# Side-chain edits to a minibinder modelled against an Arthrobacter DUF306 protein

The starting design was a helical minibinder of 92 residues, directed at a DUF306 domain-containing protein from an unclassified Arthrobacter. All structures described here were computed models, and all binding outcomes were predictions drawn from them rather than measurements.

Target sequence: MDEAPCGKYTSVAGSDDDTPITWLTAGEVTAQLSKRDGDTYLTVVMPCGPLDAVVTIDGSTMRITGQRALGASGCIEGRGERRDWVLEFLEGDVGLGYSNNTLTWTNGKDSLSFVTR

Starting binder: SEKKLEKLKKAFKEVLKLVKEYFKNDENFSFDAIDWLYEEAEEDPGYTPKHLRTNLKFLLVVVKARGKNDKEMKEIKKEIKKLIKEVEKLMQ

The two are predicted to dock like this:
Amino acid sequence: MDEAPCGKYTSVAGSDDDTPITWLTAGEVTAQLSKRDGDTYLTVVMPCGPLDAVVTIDGSTMRITGQRALGASGCIEGRGERRDWVLEFLEGDVGLGYSNNTLTWTNGKDSLSFVTR
Amino acid sequence: SEKKLEKLKKAFKEVLKLVKEYFKNDENFSFDAIDWLYEEAEEDPGYTPKHLRTNLKFLLVVVKARGKNDKEMKEIKKEIKKLIKEVEKLMQ
């Protein structure tokens, strides 16, 4: 199974179990997968601050396995819940699918989809 | 004081510009997080010394992981560490 391509991605859809998450359709989450010196990095910009982390991609499964950092700002009017959803989604194993310039992340019954930009 | 915080925020934004210049030709470096850091320091009326310290530490981790071991990067890290200490003095 091919690895998801390095590149820049903007959120267009997602679901918590069977419930669509409408704020993801406005591109409030961006992701970038990149490689440097044999390491794979994930950078996520989301409500209340960015995440930067080393990840391991094994087949179609991605996990945060190395150094990570999380930025901060004031979190008001539900923005903290949005950030926490993304951070919890990224705990553990994340399934990767890539087709037609759409990157889809899955974790259990939850999903998050991006398009390239 | 608020004036001290604004001076430290300005210094942080200047370091962010240096980081962007350092990585300008690196197609594998993500500027989205750097741009977020700059915009938030510029625009957030609720930005605190604690936020600034956290974001300086975030930047230090990023440049340590992505930068090369050269003189220019050593100076960038030195400035970040200096600003962290100054923010910590402001917080006590």

The binder laid its second and third helices across the target's strands and an adjoining loop. Binder W36 and F58 flanked target P50, while binder N55 hydrogen-bonded to the backbone of target A72. In a more polar region, binder D26 and R66 formed salt bridges with target R36 and D52, respectively. Each variant was built from, and compared with, the best design so far, called the parent. Edited positions always belong to the binder.

## A33→V and R66→K

A33 rested on target P50, while R66 contacted target R36, Y41, T43 and D52. With both replaced, predicted binding was essentially unchanged, and the parent stayed. V33 additionally reached target T43, and K66 lost the hydrogen bond to that residue but kept the D52 salt bridge. Retaining the positive charge may have been sufficient.

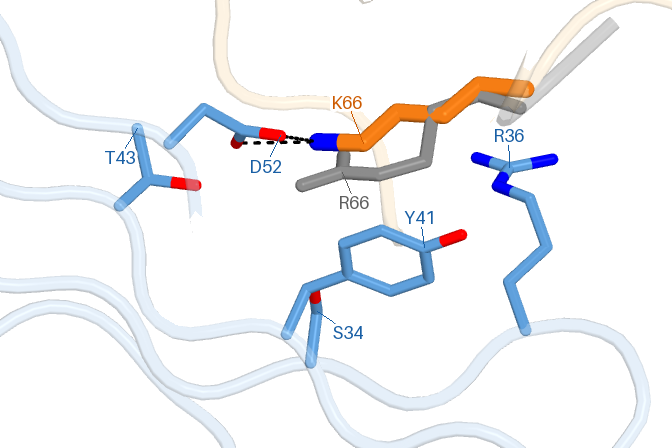
R66→K beside target R36, Y41, T43 and D52, with the old side chain in gray, the new one in orange and target residues in blue. Dashes in these pictures mark polar contacts in a single prediction; the text counts only contacts that most of the models share.

## D32→S, D44→E and H51→F

D32 grazed target T30, V45 and R117, D44 brushed target S73 and G74, and H51 lay against target A72 and S73. The variant was a far poorer predicted binder and was discarded. F51 kept the histidine's packing, S32 remained marginal and E44 had no lasting contact. Binder E40 also left target S73, but these modest shifts did not readily explain so large a loss.

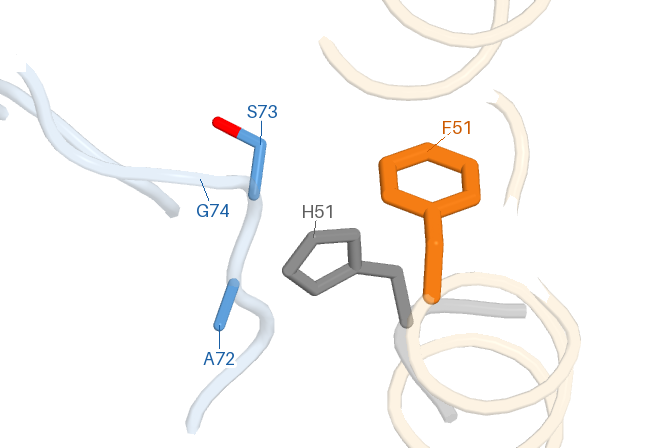
H51→F beside target A72, S73 and G74.

## F58→Y and A65→P

F58 covered target P50, L51, D52 and A69 through G71, and A65 met target Y41 through packing and a backbone hydrogen bond. The modelled interaction got stronger, and this variant became the parent. Y58 kept those partners except L51, P65 drew away from the target, and binder E27 and N28 gained contacts with target Q32 and S34. Tyrosine may suit a partly polar surface, or proline may have reshaped the helix end; the two effects were not separated.

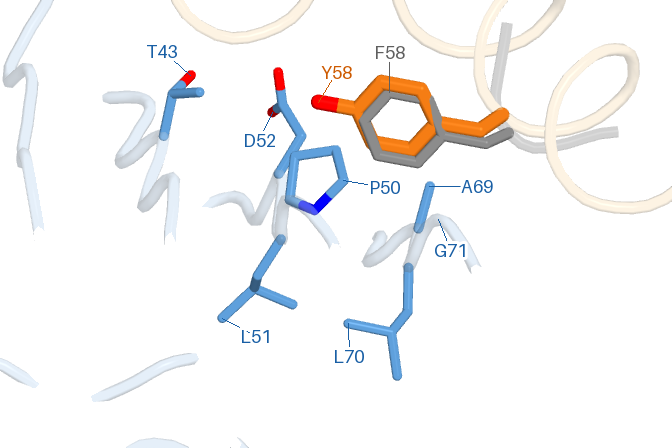
F58→Y among target P50, L51, D52, A69, L70 and G71.

## E40→L and Y58→L

E40 hydrogen-bonded to target S73 and paired with target R79, while Y58 spanned the patch from target P50 to G71. Predicted binding was much weaker, so the parent was retained. L40 kept only its packing on S73, and L58 reached just P50 and A69. Losing both the polar bonds and the broad aromatic face plausibly accounted for the decline.

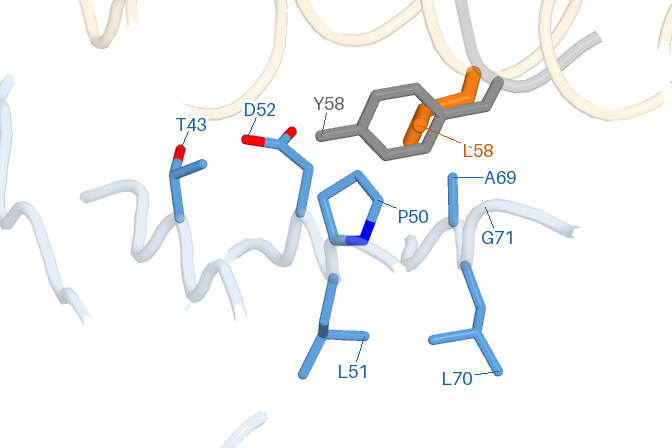
Y58→L among target P50, D52, A69, L70 and G71.

## F31→Q, A33→G and D44→E

F31 had no persistent target contact, A33 sat on target P50, and D44 here hydrogen-bonded to the backbone of target G74. These edits were expected to reduce affinity and were dropped. Q31 remained uninvolved, G33 only skimmed target V45 and P50, and E44 lost the hydrogen bond. Glycine removes a packing methyl group and tends to destabilize helices, while glutamate may have been too long for the backbone contact.

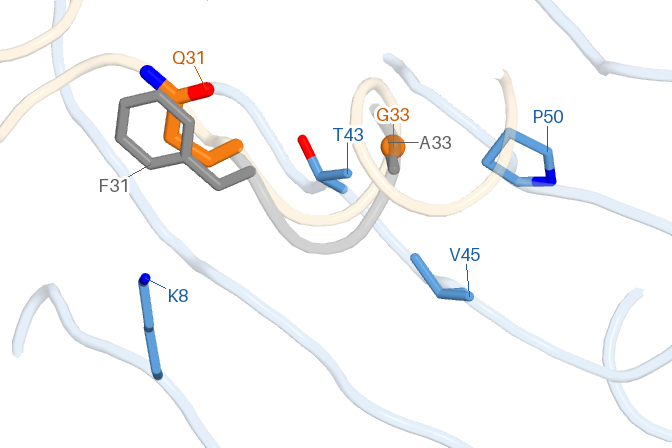
A33→G and F31→Q near target K8, T43, V45 and P50.

## S30→N, F31→L and K81→E

S30 lay against target T43, whereas F31 and K81 did not engage the target. The variant was a better predicted binder and replaced the parent. N30 kept T43 and added a hydrogen bond to target Q32, while L31 and E81 stayed out of contact. Pairing two amides offered a likely explanation, although hydrogen bonds were lost elsewhere and the other edits could have helped the fold.

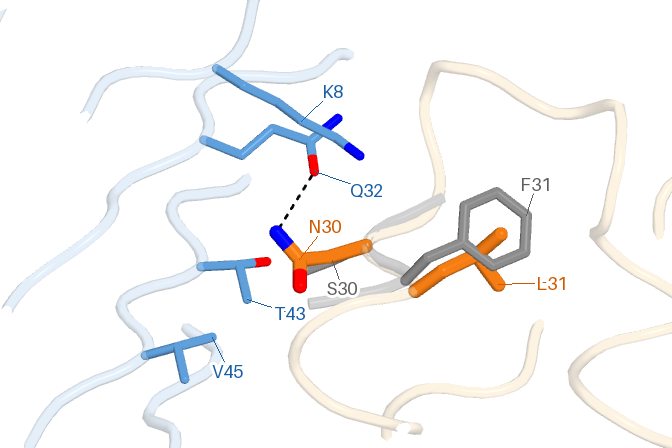
S30→N and F31→L near target Q32, T43 and V45.

## H51→L, Y58→F and V61→T

H51 packed against target A72 and S73 and bonded to the S73 backbone. Y58 occupied its patch beside target P50, and V61 touched target Q67 and A69. The modelled interaction got weaker, and the edits were not kept. All the new residues preserved their packing partners, but hydrogen bonds from binder positions 40, 44 and 51 to the target loop disappeared. Removing the tyrosine hydroxyl, or placing polar threonine against A69, may also have mattered.

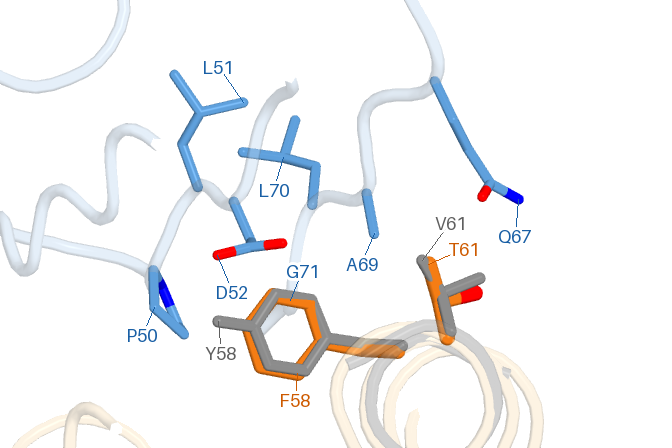
Y58→F and V61→T beside target P50, D52, Q67 and A69.

## H51→I and K89→E

H51 again offered packing and a hydrogen bond at target A72 and S73, while K89 lay off the interface. Predicted binding remained about the same, leaving the parent in place. I51 preserved the packing without the bond, and E89 made no contact, suggesting that the histidine's bond was dispensable.

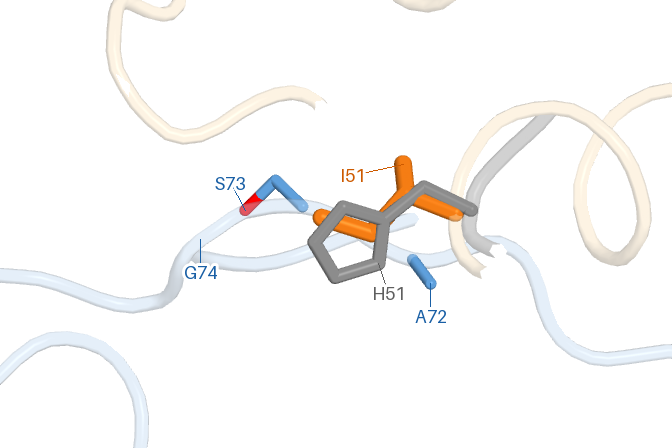
H51→I beside target A72, S73 and G74.

## L18→A, K50→E and H51→I

Of these residues, only H51 consistently met the target, at A72 and S73. The variant was a comparable predicted binder and was not adopted. I51 packed on the same residues, and A18 and E50 remained uninvolved. Binder E40 lost its bonds to target S73 and R79, which implied that they too were not essential.

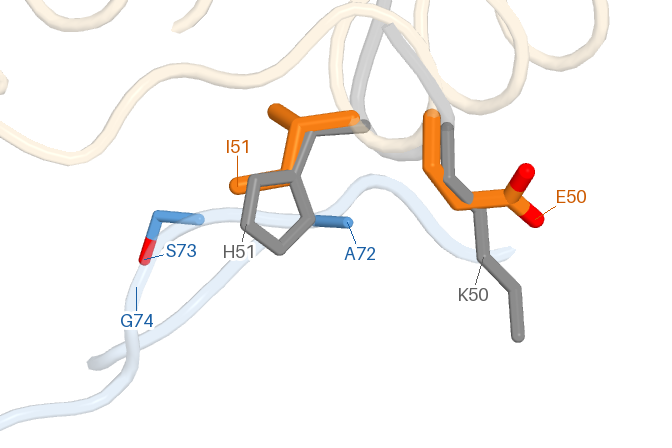
H51→I and K50→E near target A72, S73 and G74.

## L5→F, H51→I and V61→I

L5 lay outside the interface, H51 met target A72 and S73, and V61 rested on target Q67 and A69. The modelled interaction hardly changed, and the parent stood. F5 made no contact, and both isoleucines inherited their predecessors' packing. The extra carbon at position 61 apparently fitted without finding a new partner.

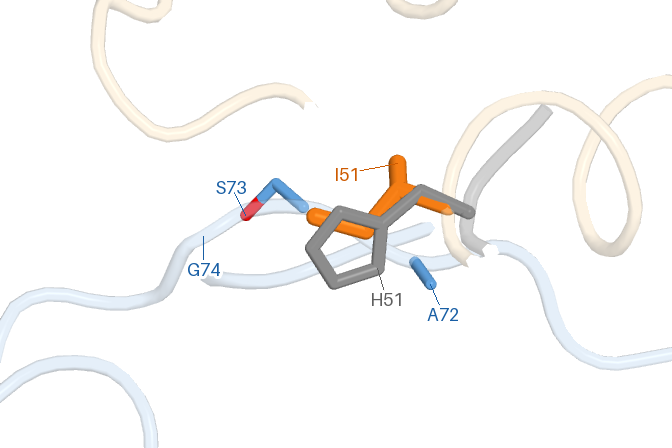
H51→I against target A72, S73 and G74.

## K50→E and R53→L

Neither K50 nor R53, both in the third helix, held a steady contact with the target. Replacing them was expected to leave affinity much as it was, and the parent was kept. The new residues were equally uninvolved, so positive charge here seemed to matter little.

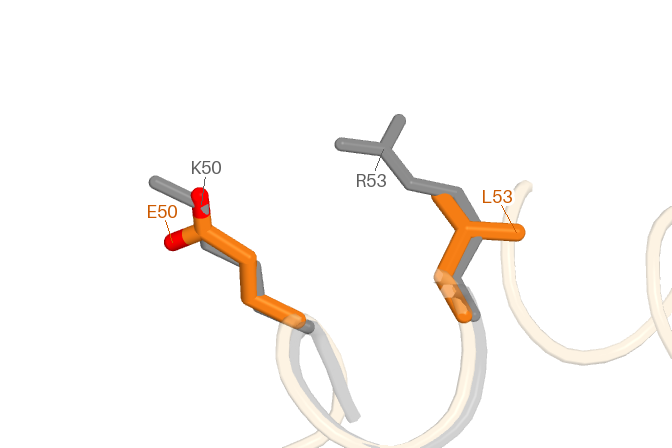
K50→E and R53→L, with no target residue near enough to be drawn.

## N30→D, V61→I and N69→D

N30 hydrogen-bonded to target Q32 and lay on target T43, V61 touched target Q67 and A69, and N69 had no target partner. Predicted binding was far weaker, and the variant was set aside. I61 and D69 behaved like the residues they replaced, but D30 sat against Q32 and T43 without the hydrogen bond. Aspartate cannot donate such a bond, and its charge is costly to shield from water.

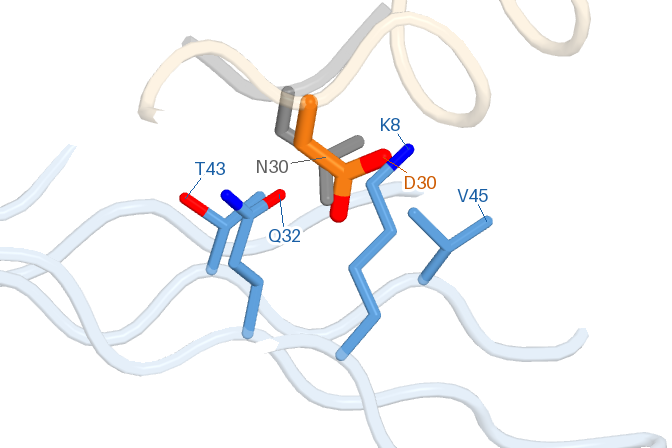
N30→D beside target K8, Q32, T43 and V45.

## V61→I and N69→D

These edits were repeated with N30 intact, again replacing the valine on target Q67 and A69 and the uninvolved asparagine. Predicted binding matched the parent's closely, and the parent remained. I61 kept the same partners and D69 had none. The comparison singled out N30→D as the source of the preceding loss, supporting a preference for a neutral side chain there.

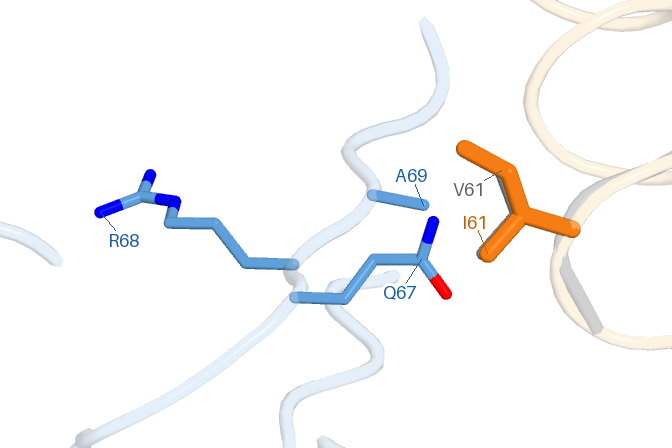
V61→I beside target Q67, R68 and A69.

## H51→I, V61→I and K77→V

H51 contacted target A72 and S73, V61 contacted target Q67 and A69, and K77 lay away from the interface in the fourth helix. Together the edits were expected to enhance affinity, and the variant became the parent. I51 touched only S73, I61 kept its partners, and binder R66 settled against target R36 and Y41. The contacts did not clearly explain the gain. Because the same isoleucines had been neutral alongside L5→F, V77 may have contributed indirectly, although it never engaged the target.

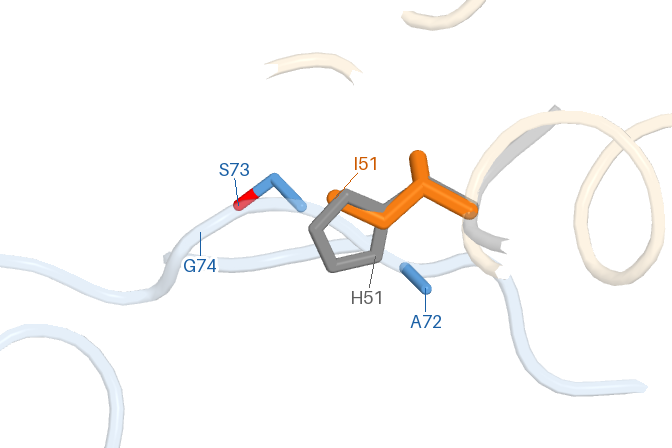
H51→I next to target A72, S73 and G74.

## D26→L and E27→D

D26 formed the salt bridge with target R36, and E27 made a backbone hydrogen bond to target Q32. The modelled interaction got much weaker, so neither edit was carried forward. L26 lost contact, D27 only brushed target Q32 and S34, and binder N28 let go of S34. Leucine cannot pair with arginine's charge, and the binder loop appeared to have loosened as a whole.

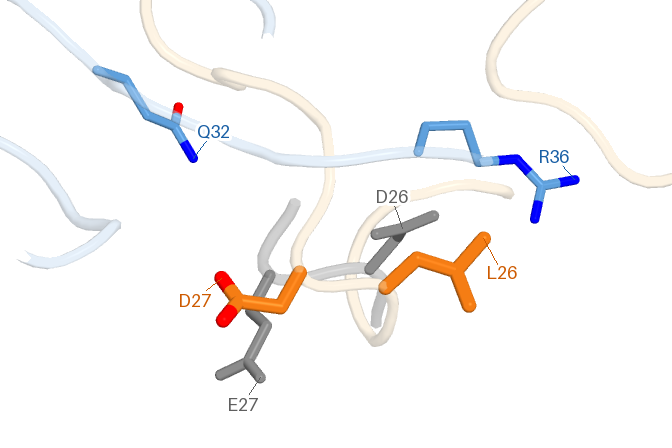
D26→L and E27→D near target Q32 and R36.

## D44→N and N55→M

D44 lightly touched target S73 and G74, and N55 bonded to the backbone of target A72. This variant was a much poorer predicted binder and was rejected. It could not be placed reliably on the target, so its contacts were unknown. Methionine lacks the amide needed for the A72 bond, but D44→N may have shared responsibility.

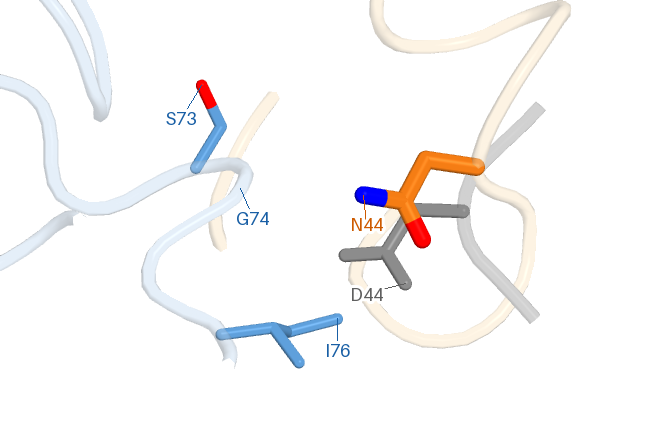
D44→N near target S73, G74 and I76.

## F29→H, N55→R and P65→Y

F29 grazed target Q32, N55 held the backbone of target A72, and P65 brushed target D37 and Y41. The edits were expected to reduce affinity sharply, and the parent was retained. H29 stayed marginal, R55 bonded instead to the backbone of target C48, G71 and S73, and Y65 packed on target Y41, V54 and Q67. Meanwhile binder E27, N28 and W36 lost contacts, suggesting that the larger side chains gained partners by disturbing the original fit.

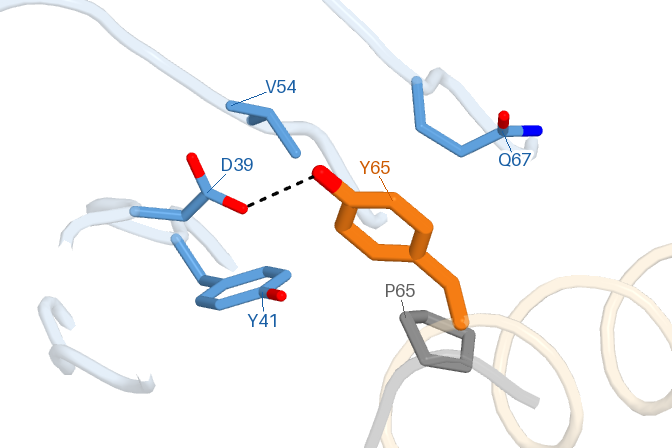
P65→Y among target D39, Y41, V54 and Q67.

## E27→Y, N55→T and Y58→N

E27 and N55 hydrogen-bonded to target Q32 and A72, respectively, and Y58 covered the patch around target P50. Predicted binding was far weaker, and the variant was abandoned. No dependable binding arrangement emerged. Threonine may have been too short to reach A72 and asparagine too small to replace the ring, but the individual effects were unresolved.

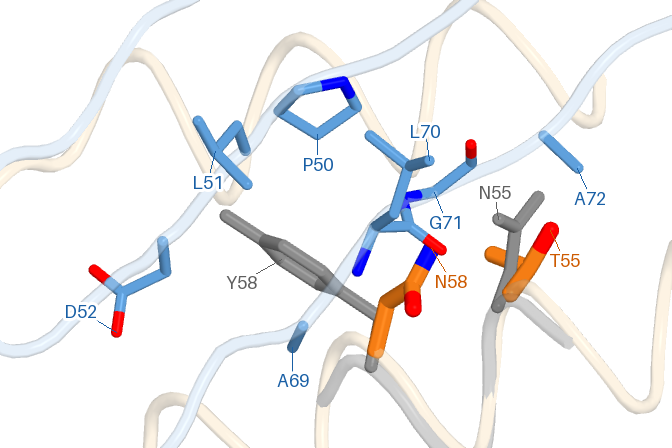
Y58→N and N55→T, overlaid on the parent's pose, near target P50, D52, A69, G71 and A72.

## A33→V and E40→F

A33 rested on target P50 and E40 on target S73. The modelled interaction got weaker, and the parent was kept. Both replacements retained those partners, but binder W36 lost its contact with target A72. Since V33 had been tolerated in an earlier parent, the bulky phenylalanine was the likelier cause, perhaps by disturbing the neighbouring tryptophan.

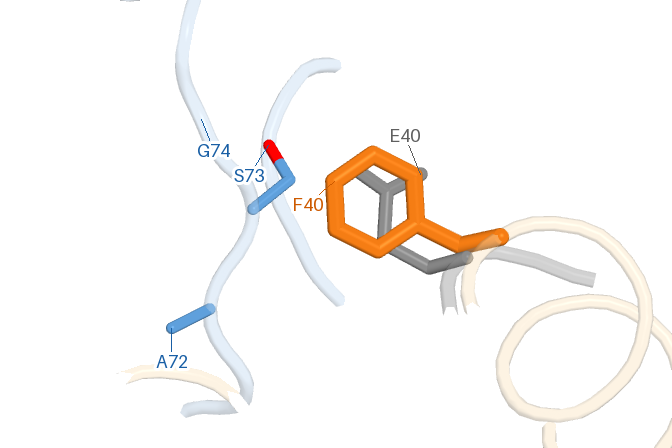
E40→F beside target A72, S73 and G74.

## The resulting design

The best design overall carried S30→N, F31→L, H51→I, F58→Y, V61→I, A65→P, K77→V and K81→E. It was a far better predicted binder than the starting design, and its interface was modelled with confidence.

Final binder: SEKKLEKLKKAFKEVLKLVKEYFKNDENFNLDAIDWLYEEAEEDPGYTPKILRTNLKYLLIVVKPRGKNDKEMKEIVKEIEKLIKEVEKLMQ

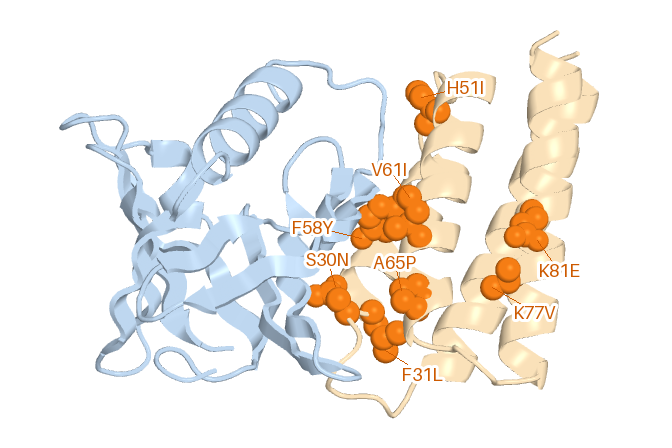
The whole final complex, with the target in pale blue, the binder in pale orange and side chains that differ from the start as orange spheres.

## What the predictions favored

The predictions favored broad aromatic side chains on either side of target P50: binder W36, which was never edited, and Y58, which extended over target D52 and A69 through G71. Around them, the models accepted alanine or valine at binder position 33, histidine or isoleucine at 51, and valine or isoleucine at 61.

The polar contacts called for matched chemistry. The favored binder residues were N55 against the backbone of target A72, neutral N30 beside target Q32, acidic D26 opposite target R36, and arginine or lysine at 66 opposite target D52. Binder E27 and N28 added backbone hydrogen bonds to target Q32 and S34.

The clearest edit to avoid was aspartate at binder position 30. Predicted binding also fell in every variant that replaced N55, D44 or D26, removed the ring at 58, put glycine at 33 or made position 40 hydrophobic, although each of these came with other edits. Larger side chains and additional contacts did not by themselves make a better predicted binder.